# Side-chain replacements in a minibinder against a bacterial peptidase-domain protein

The target is a bacterial Peptidase S24/S26A/S26B/S26C domain-containing protein, possibly just one domain of it. The site consists mostly of β-strands rich in nonpolar side chains, together with nearby loops.

Target sequence: MAEGFKARNLSVLAYANGFTLWHYITPDVAADVDTADYFLEARDMLRVGDFIIANTNRDATMSGGLFVVASSGANGVDVRDMTAIGTSNTD

The binder has 87 residues and meets the site with its third and fourth helices.

Starting binder sequence: SFREFKRELRRILDNSEDISAEELLERIINLADKYVGKVNPEDRKIILQYKEVAKRLLDLFYDLFGSFSEDMKKVTKIIFRAMLANN

Modelled complex:
């Protein structure tokens, strides 16, 4: 079972002119993080065009990825997976 | 000038196929240091943002991944190309 979003695991890595670069770390797998509304509780902080560098599967063979915030607002939060970091699959 | 900084950064990003992600980030930091004293104060703040992003990525990749992979170079290029598009 996925743990789900934890606000204490989301932090600002850097402010860039025009977007914020975030870091997120979780025992959840990348597929869970890529699920619609996974970041719903952060919708007041996440803006369209922000990047999230995620460390996923932390308690096992940790993986990474880059996500972009594709939408954030009254209708929820959606991210898109742009690229993996480290490994390209889960086997 | 700030225009020269951007031109040199674009060149570094476009010619990075033969260097590691670590070397790419170090070159960006060094470029920022070269130009920070050669621009007006407003542009200096922007160059310092480029430097800060590069430093944070370097630390993140080292501390959490223990290495610098080709995927990390791709991420670095995506982020800095986005920064260039905004500035």
């Amino acid at each position: 079972m996925a743990e789900g979003f934890k606000a204490r695991n989301l932090s600002v890595l850097a402010y860039a002119n025009g977007f914020t670069l975030w870091h997120y770390i979780t025992p959840d797998v990348a597929a869970d993080v890529d699920t619609a509304d996974y970041f719903l509780e952060a919708r007041d902080m996440l803006r369209v065009g922000d990047f999230i560098i995620a460390n996923t599967n932390r308690d096992a063979t940790m993986s990474g990825g880059l996500f972009v915030v594709a939408s954030s607002g009254a209708n929820g939060v959606d991210v898109r997976d742009m690229t993996a970091i480290g490994t390209s699959n889960t086997d | 000038s700030f225009r020269e900084f951007k031109r040199e950064l674009r060149r570094i990003l476009d010619n990075s196929e033969d260097i590691s992600a670590e070397e790419l980030l170090e070159r960006i930091i060094n470029l920022a240091d070269k130009y920070v004293g050669k621009v007006n104060p407003e542009d200096r703040k922007i160059i310092l943002q480029y430097k800060e992003v590069a430093k944070r990525l370097l630390d993140l990749f080292y501390d959490l991944f223990g290495s610098f992979s080709e995927d990390m170079k791709k991420v670095t290029k995506i982020i800095f190309r986005a920064m260039l598009a905004n500035n």

All structures and outcomes here are computed rather than measured, so real binding may differ.

## Y62E

Y62E is predicted to strengthen binding and is carried forward. Neither tyrosine nor glutamate at this helix 3 position keeps a contact with the target. Elsewhere, binder Gln49 now meets target Asn17 and hydrogen-bonds to its backbone, so the benefit may be indirect.

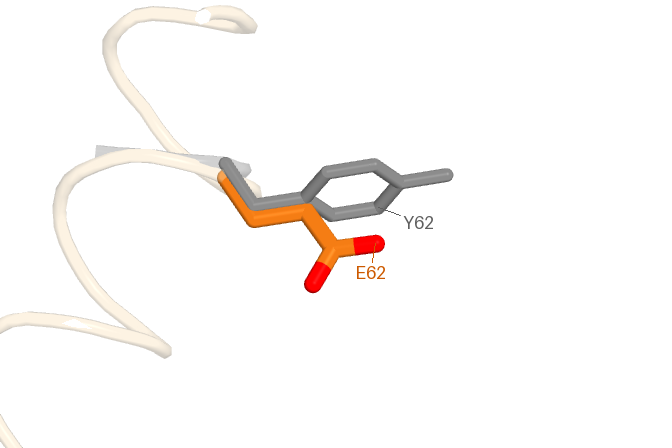
Y62E, with the old side chain gray and the new one orange; target residues, blue in close-ups, are too distant to appear. In every panel, a dashed line is a polar contact in that particular model; the description keeps to bonds found in a majority of the models.

## F65I/K74L/I79R

This mutant is predicted to weaken binding greatly and is discarded. In the best design so far, Phe65 on helix 3 rests against target Ile53, Asn55, Gly64 and Ile85. On helix 4, Lys74 meets target Thr83 and Ile79 meets target Leu21. The mutant cannot be placed reliably on the target. Burying arginine's charge beside a leucine could be costly, but the three effects cannot be separated.

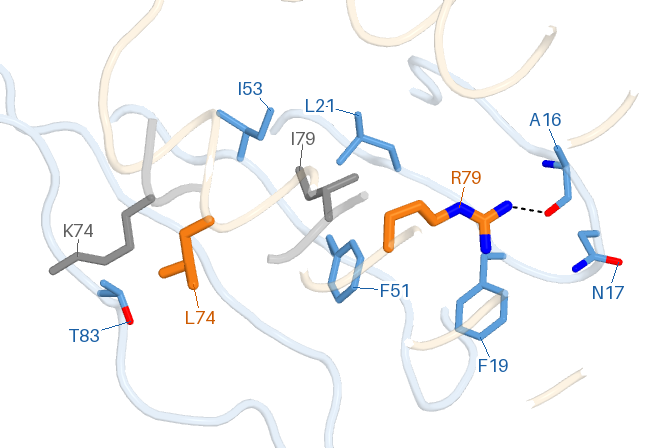
I79R and K74L, with target residues including Phe19, Leu21 and Thr83.

## F65E/V75F/M83L

Weaker binding is predicted for this combination, which is not kept. Glu65 gives up the phenylalanine's contacts. On helix 4, Val75 lay against target Leu66 and Ile85; the larger Phe75 keeps the former but trades the latter for target Gly64, Gly65 and Thr83. Binder Leu83 covers target Ala16 and Phe19 as methionine did. Losing the ring at position 65 plausibly outweighs any gains.

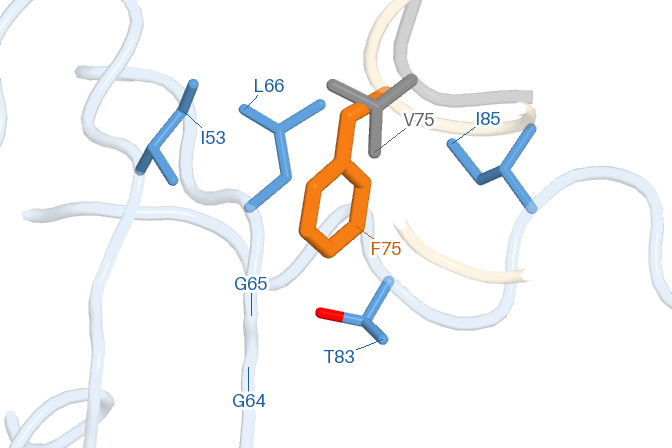
V75F, with target residues including Gly64, Leu66, Thr83 and Ile85.

## F65L

On its own, F65L is predicted to weaken binding, so phenylalanine stays. Leucine holds none of the ring's contacts, and binder Gln49 loses its hydrogen bond, although binder Phe68 reaches target Gly86. Being hydrophobic seems insufficient here: the position probably needs the reach and flat face of a ring.

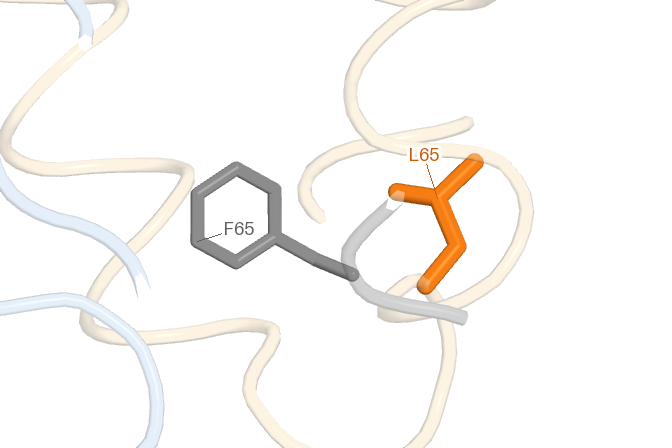
F65L, with the old binder laid onto the new pose and no target residue near enough to draw.

## I46L/L57W/I79Y

These replacements are expected to weaken binding severely and are dropped. Beforehand, Ile46 on helix 3 only grazes target Asn17, and binder Leu57 lightly brushes target Leu13, Leu21 and Ile53. Binder Ile79 also sits against target Leu21. The mutant has no dependable modelled position. Two bulky aromatics aimed at the same leucine may crowd the interface.

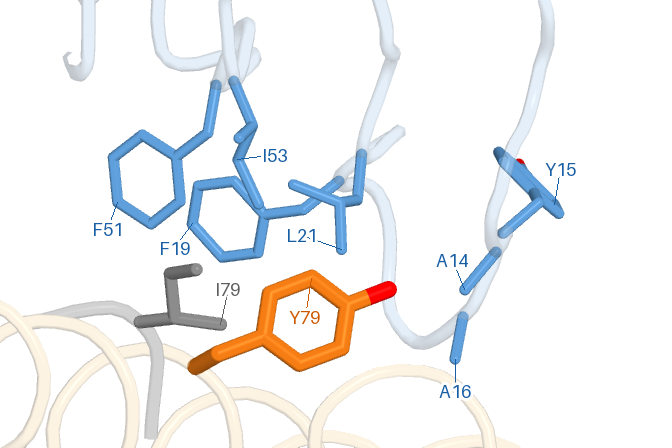
I79Y, with target residues including Phe19, Leu21 and Phe51.

## V53I/I79V/N86D

A large loss of binding is predicted, and the best design so far stands. Val53 on helix 3 skims target Ala14, Ala16 and Leu21, while Asn86 on helix 4 hydrogen-bonds to the backbone of target Asn17. The mutant's placement is too uncertain to reveal new contacts. Extra bulk at position 53, a shorter reach from 79 to target Leu21, or aspartate's lack of a side-chain hydrogen-bond donor could each contribute.

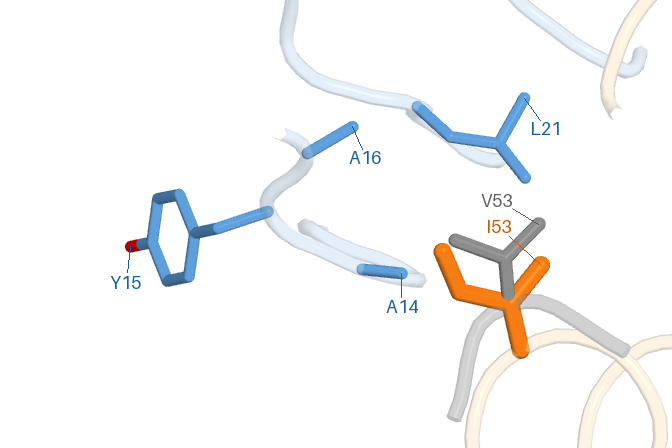
V53I, with target Ala14, Tyr15, Ala16 and Leu21.

## R56F

This single replacement is predicted to weaken binding sharply, so arginine remains. Arg56 on helix 3 lies against target Leu13, and with phenylalanine no trustworthy complex emerges. A ring might look like a natural partner for leucine. Arginine, however, offers a flexible nonpolar stem with a water-friendly tip, which may suit this spot better.

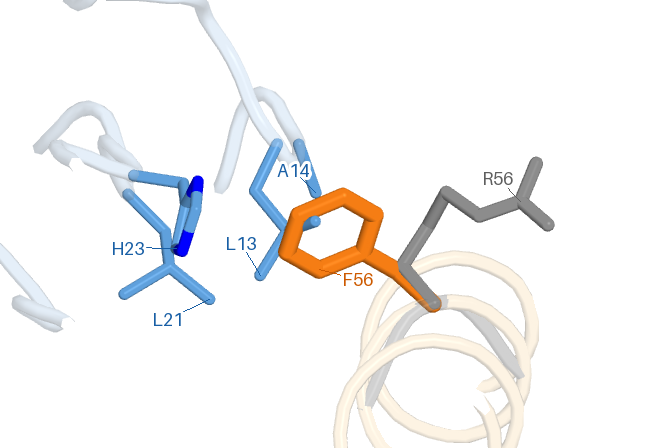
R56F laid onto the earlier design's pose, with target Leu13, Ala14, Leu21 and His23.

## L64K

Predicted binding strengthens with L64K, which joins Y62E in the best design so far. Leu64 on helix 3 touched target His23 and Asn55. Lysine still leans on the histidine, and its backbone now hydrogen-bonds to the asparagine. Binder Val75 also gains contact with target Ile53. Since the new bond comes from the backbone, lysine may help by letting the helix settle differently against this polar patch.

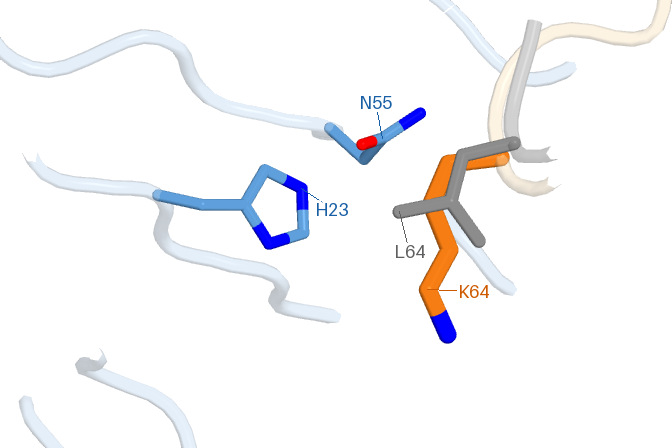
L64K, with target His23 and Asn55.

## F65Q

F65Q is predicted to weaken binding greatly and is rejected. The ring's contacts with target Ile53, Asn55 and Ile85 vanish, and glutamine forms no lasting substitutes. The neighbouring binder Lys64 loses both its packing and its hydrogen bond, suggesting that Phe65 anchors this stretch of helix 3.

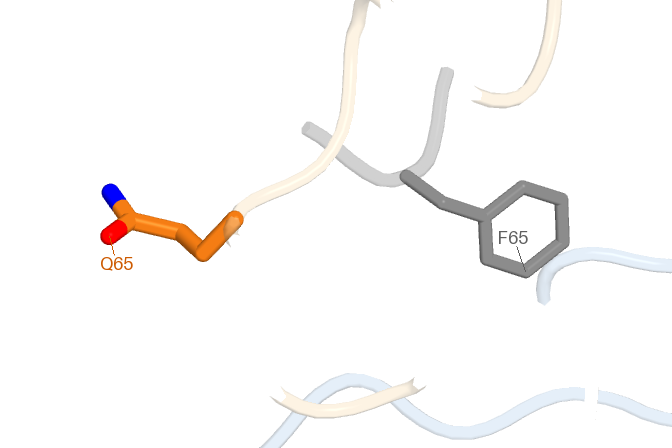
F65Q, with the old binder laid onto the new pose and no target residue within drawing range.

## Q49N/F65I/D71E

Binding is expected to weaken with this trio, and none is retained. Binder Asn49 shifts from target Asn17 to target Ala16 and the backbone of target Tyr15. Ile65 makes only glancing contacts where phenylalanine sat closely. On helix 4, Asp71 touched target Ala84 and Ile85 and hydrogen-bonded to the backbone of target Gly86; glutamate merely brushes target Thr87. Binder Met72 and Val75 also lose target Ile85. This loosening may outweigh any relief of repulsion between binder Asp71 and target Asp91.

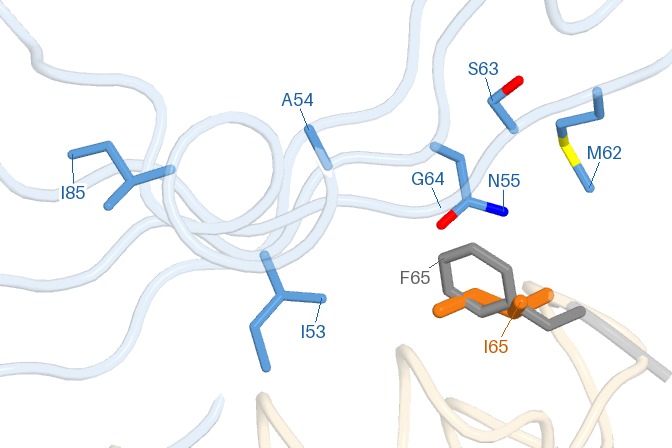
F65I, with target residues including Ile53, Asn55, Met62 and Ile85.

## D18G/S67G/M72T

Together these are predicted to strengthen binding, and all three are carried forward. Binder positions 18 and 67 lie in loops, without persistent target contact before or after. On helix 4, Thr72 only grazes target Ile85, which methionine met fully, and binder Val75 loses target Ile53. The contacts do not explain the gain, though glycine may ease the loop turns.

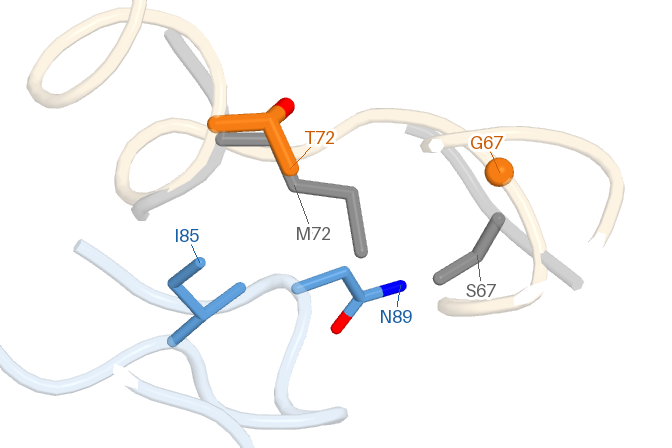
M72T and S67G, with target Ile85 and Asn89.

## E17G/N40S/E52T

Predicted binding is essentially unchanged, so this mutant is not adopted. Binder loop positions 17 and 40 remain off the interface. Thr52 on helix 3 makes a faint contact with target Ala14 that glutamate lacked, and binder Ile79 picks up target Phe19, without evident net benefit.

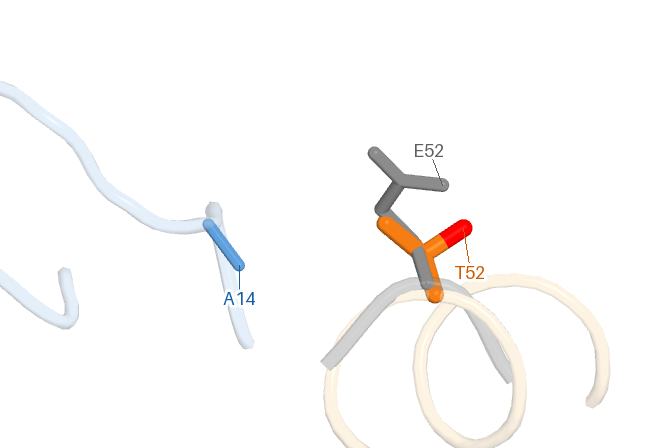
E52T, with target Ala14.

## D63E

D63E makes no appreciable difference to predicted binding, and aspartate stays. Neither side chain at this helix 3 position engages the target steadily, and the charge is preserved.

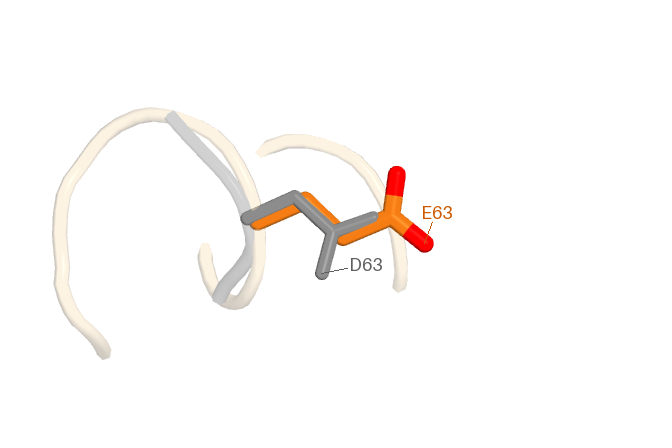
D63E, with no target residue close enough to show.

## K64T

Threonine here is predicted to weaken binding, so lysine is kept. Binder Thr64 touches target Asn55 but loses the backbone hydrogen bond to it, along with the contact with target His23. A short, β-branched side chain probably cannot span this patch, and is also less suited to a helix.

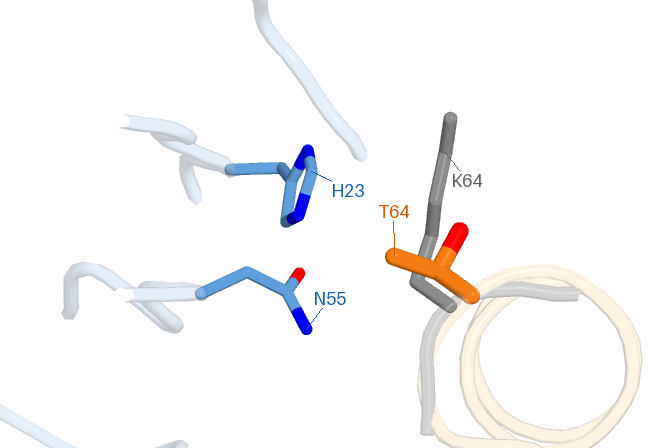
K64T, with target His23 and Asn55.

## D14E

Binding is expected to stay about the same with D14E, which is not carried forward. The position is on helix 1, where neither acidic side chain maintains contact with the target.

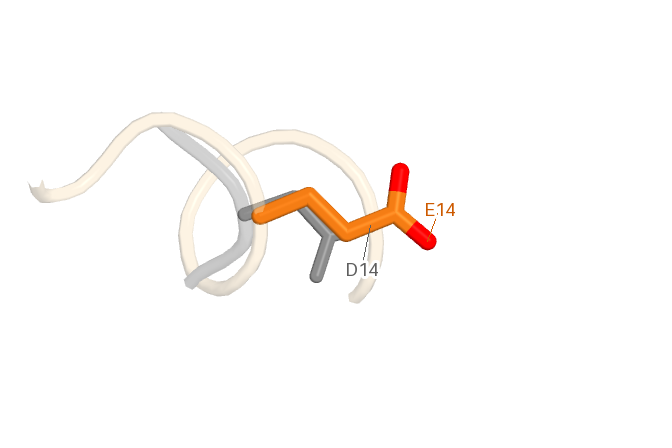
D14E, with no target residue near enough to appear.

## V53F/L60W/D71H

This mutant is predicted to weaken binding drastically and is set aside. Binder Val53 lightly touched target Ala14, Ala16 and Leu21, and Leu60 on helix 3 nestled among target Leu13, His23 and Ile53. Binder Asp71 engaged target Ile85 and the backbone of target Gly86. No reliable arrangement is found for the mutant. The large rings may push helix 3 away, and histidine may disrupt the hydrogen bond.

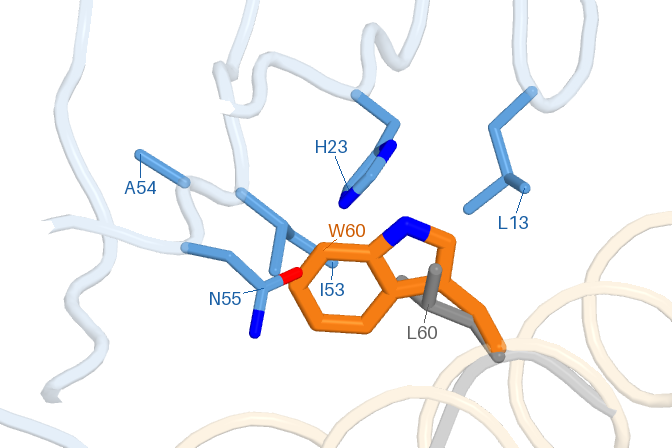
L60W laid onto the earlier design's pose, with target residues including Leu13, His23 and Ile53.

## The resulting design

The overall best design is D18G/Y62E/L64K/S67G/M72T, with a confidently modelled interface and far stronger predicted binding than the start.

Final binder sequence: SFREFKRELRRILDNSEGISAEELLERIINLADKYVGKVNPEDRKIILQYKEVAKRLLDLFEDKFGGFSEDTKKVTKIIFRAMLANN

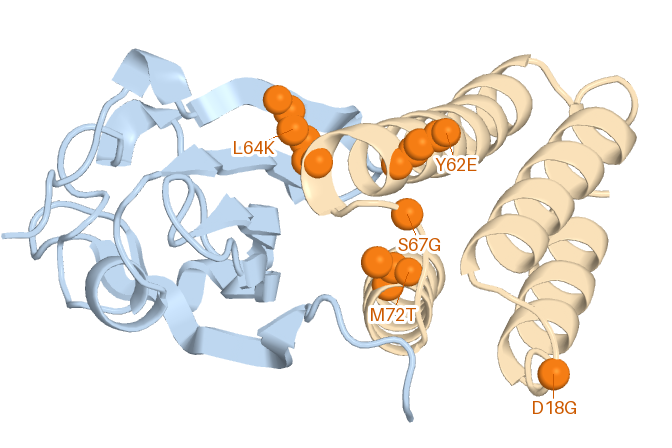
The whole final complex, with the target pale blue, the binder pale orange and side chains that differ from the start as orange spheres.

## What this target wants from a binder

The predictions favor a closely fitted nonpolar face on helices 3 and 4. Binder Phe65 is the best-supported anchor, covering target Ile53, Asn55 and Ile85; neither leucine nor glutamine stands in for it. Binder Leu57, Leu60, Val75, Ile78, Ile79, Ala82 and Met83 complete the face over target Phe19, Leu21, Phe51, Ile53 and Leu66, although none is tested alone.

Around this core, long, flexible, positively charged side chains are favored at two binder positions: arginine over phenylalanine at 56, and lysine over leucine or threonine at 64. In the final model, binder Gln49, Arg56 and Asp71 hydrogen-bond to the target's backbone, and binder Lys74 to target Thr83, so these polar residues appear worth preserving.

The predictions argue against removing Phe65 or Arg56. More tentatively, because the evidence comes from combined replacements, they discourage changing Asp71 or Ile79 and putting large aromatics at binder positions 53, 57 or 60. Conservative replacements away from the interface are predicted to matter little, though other changes there may help indirectly.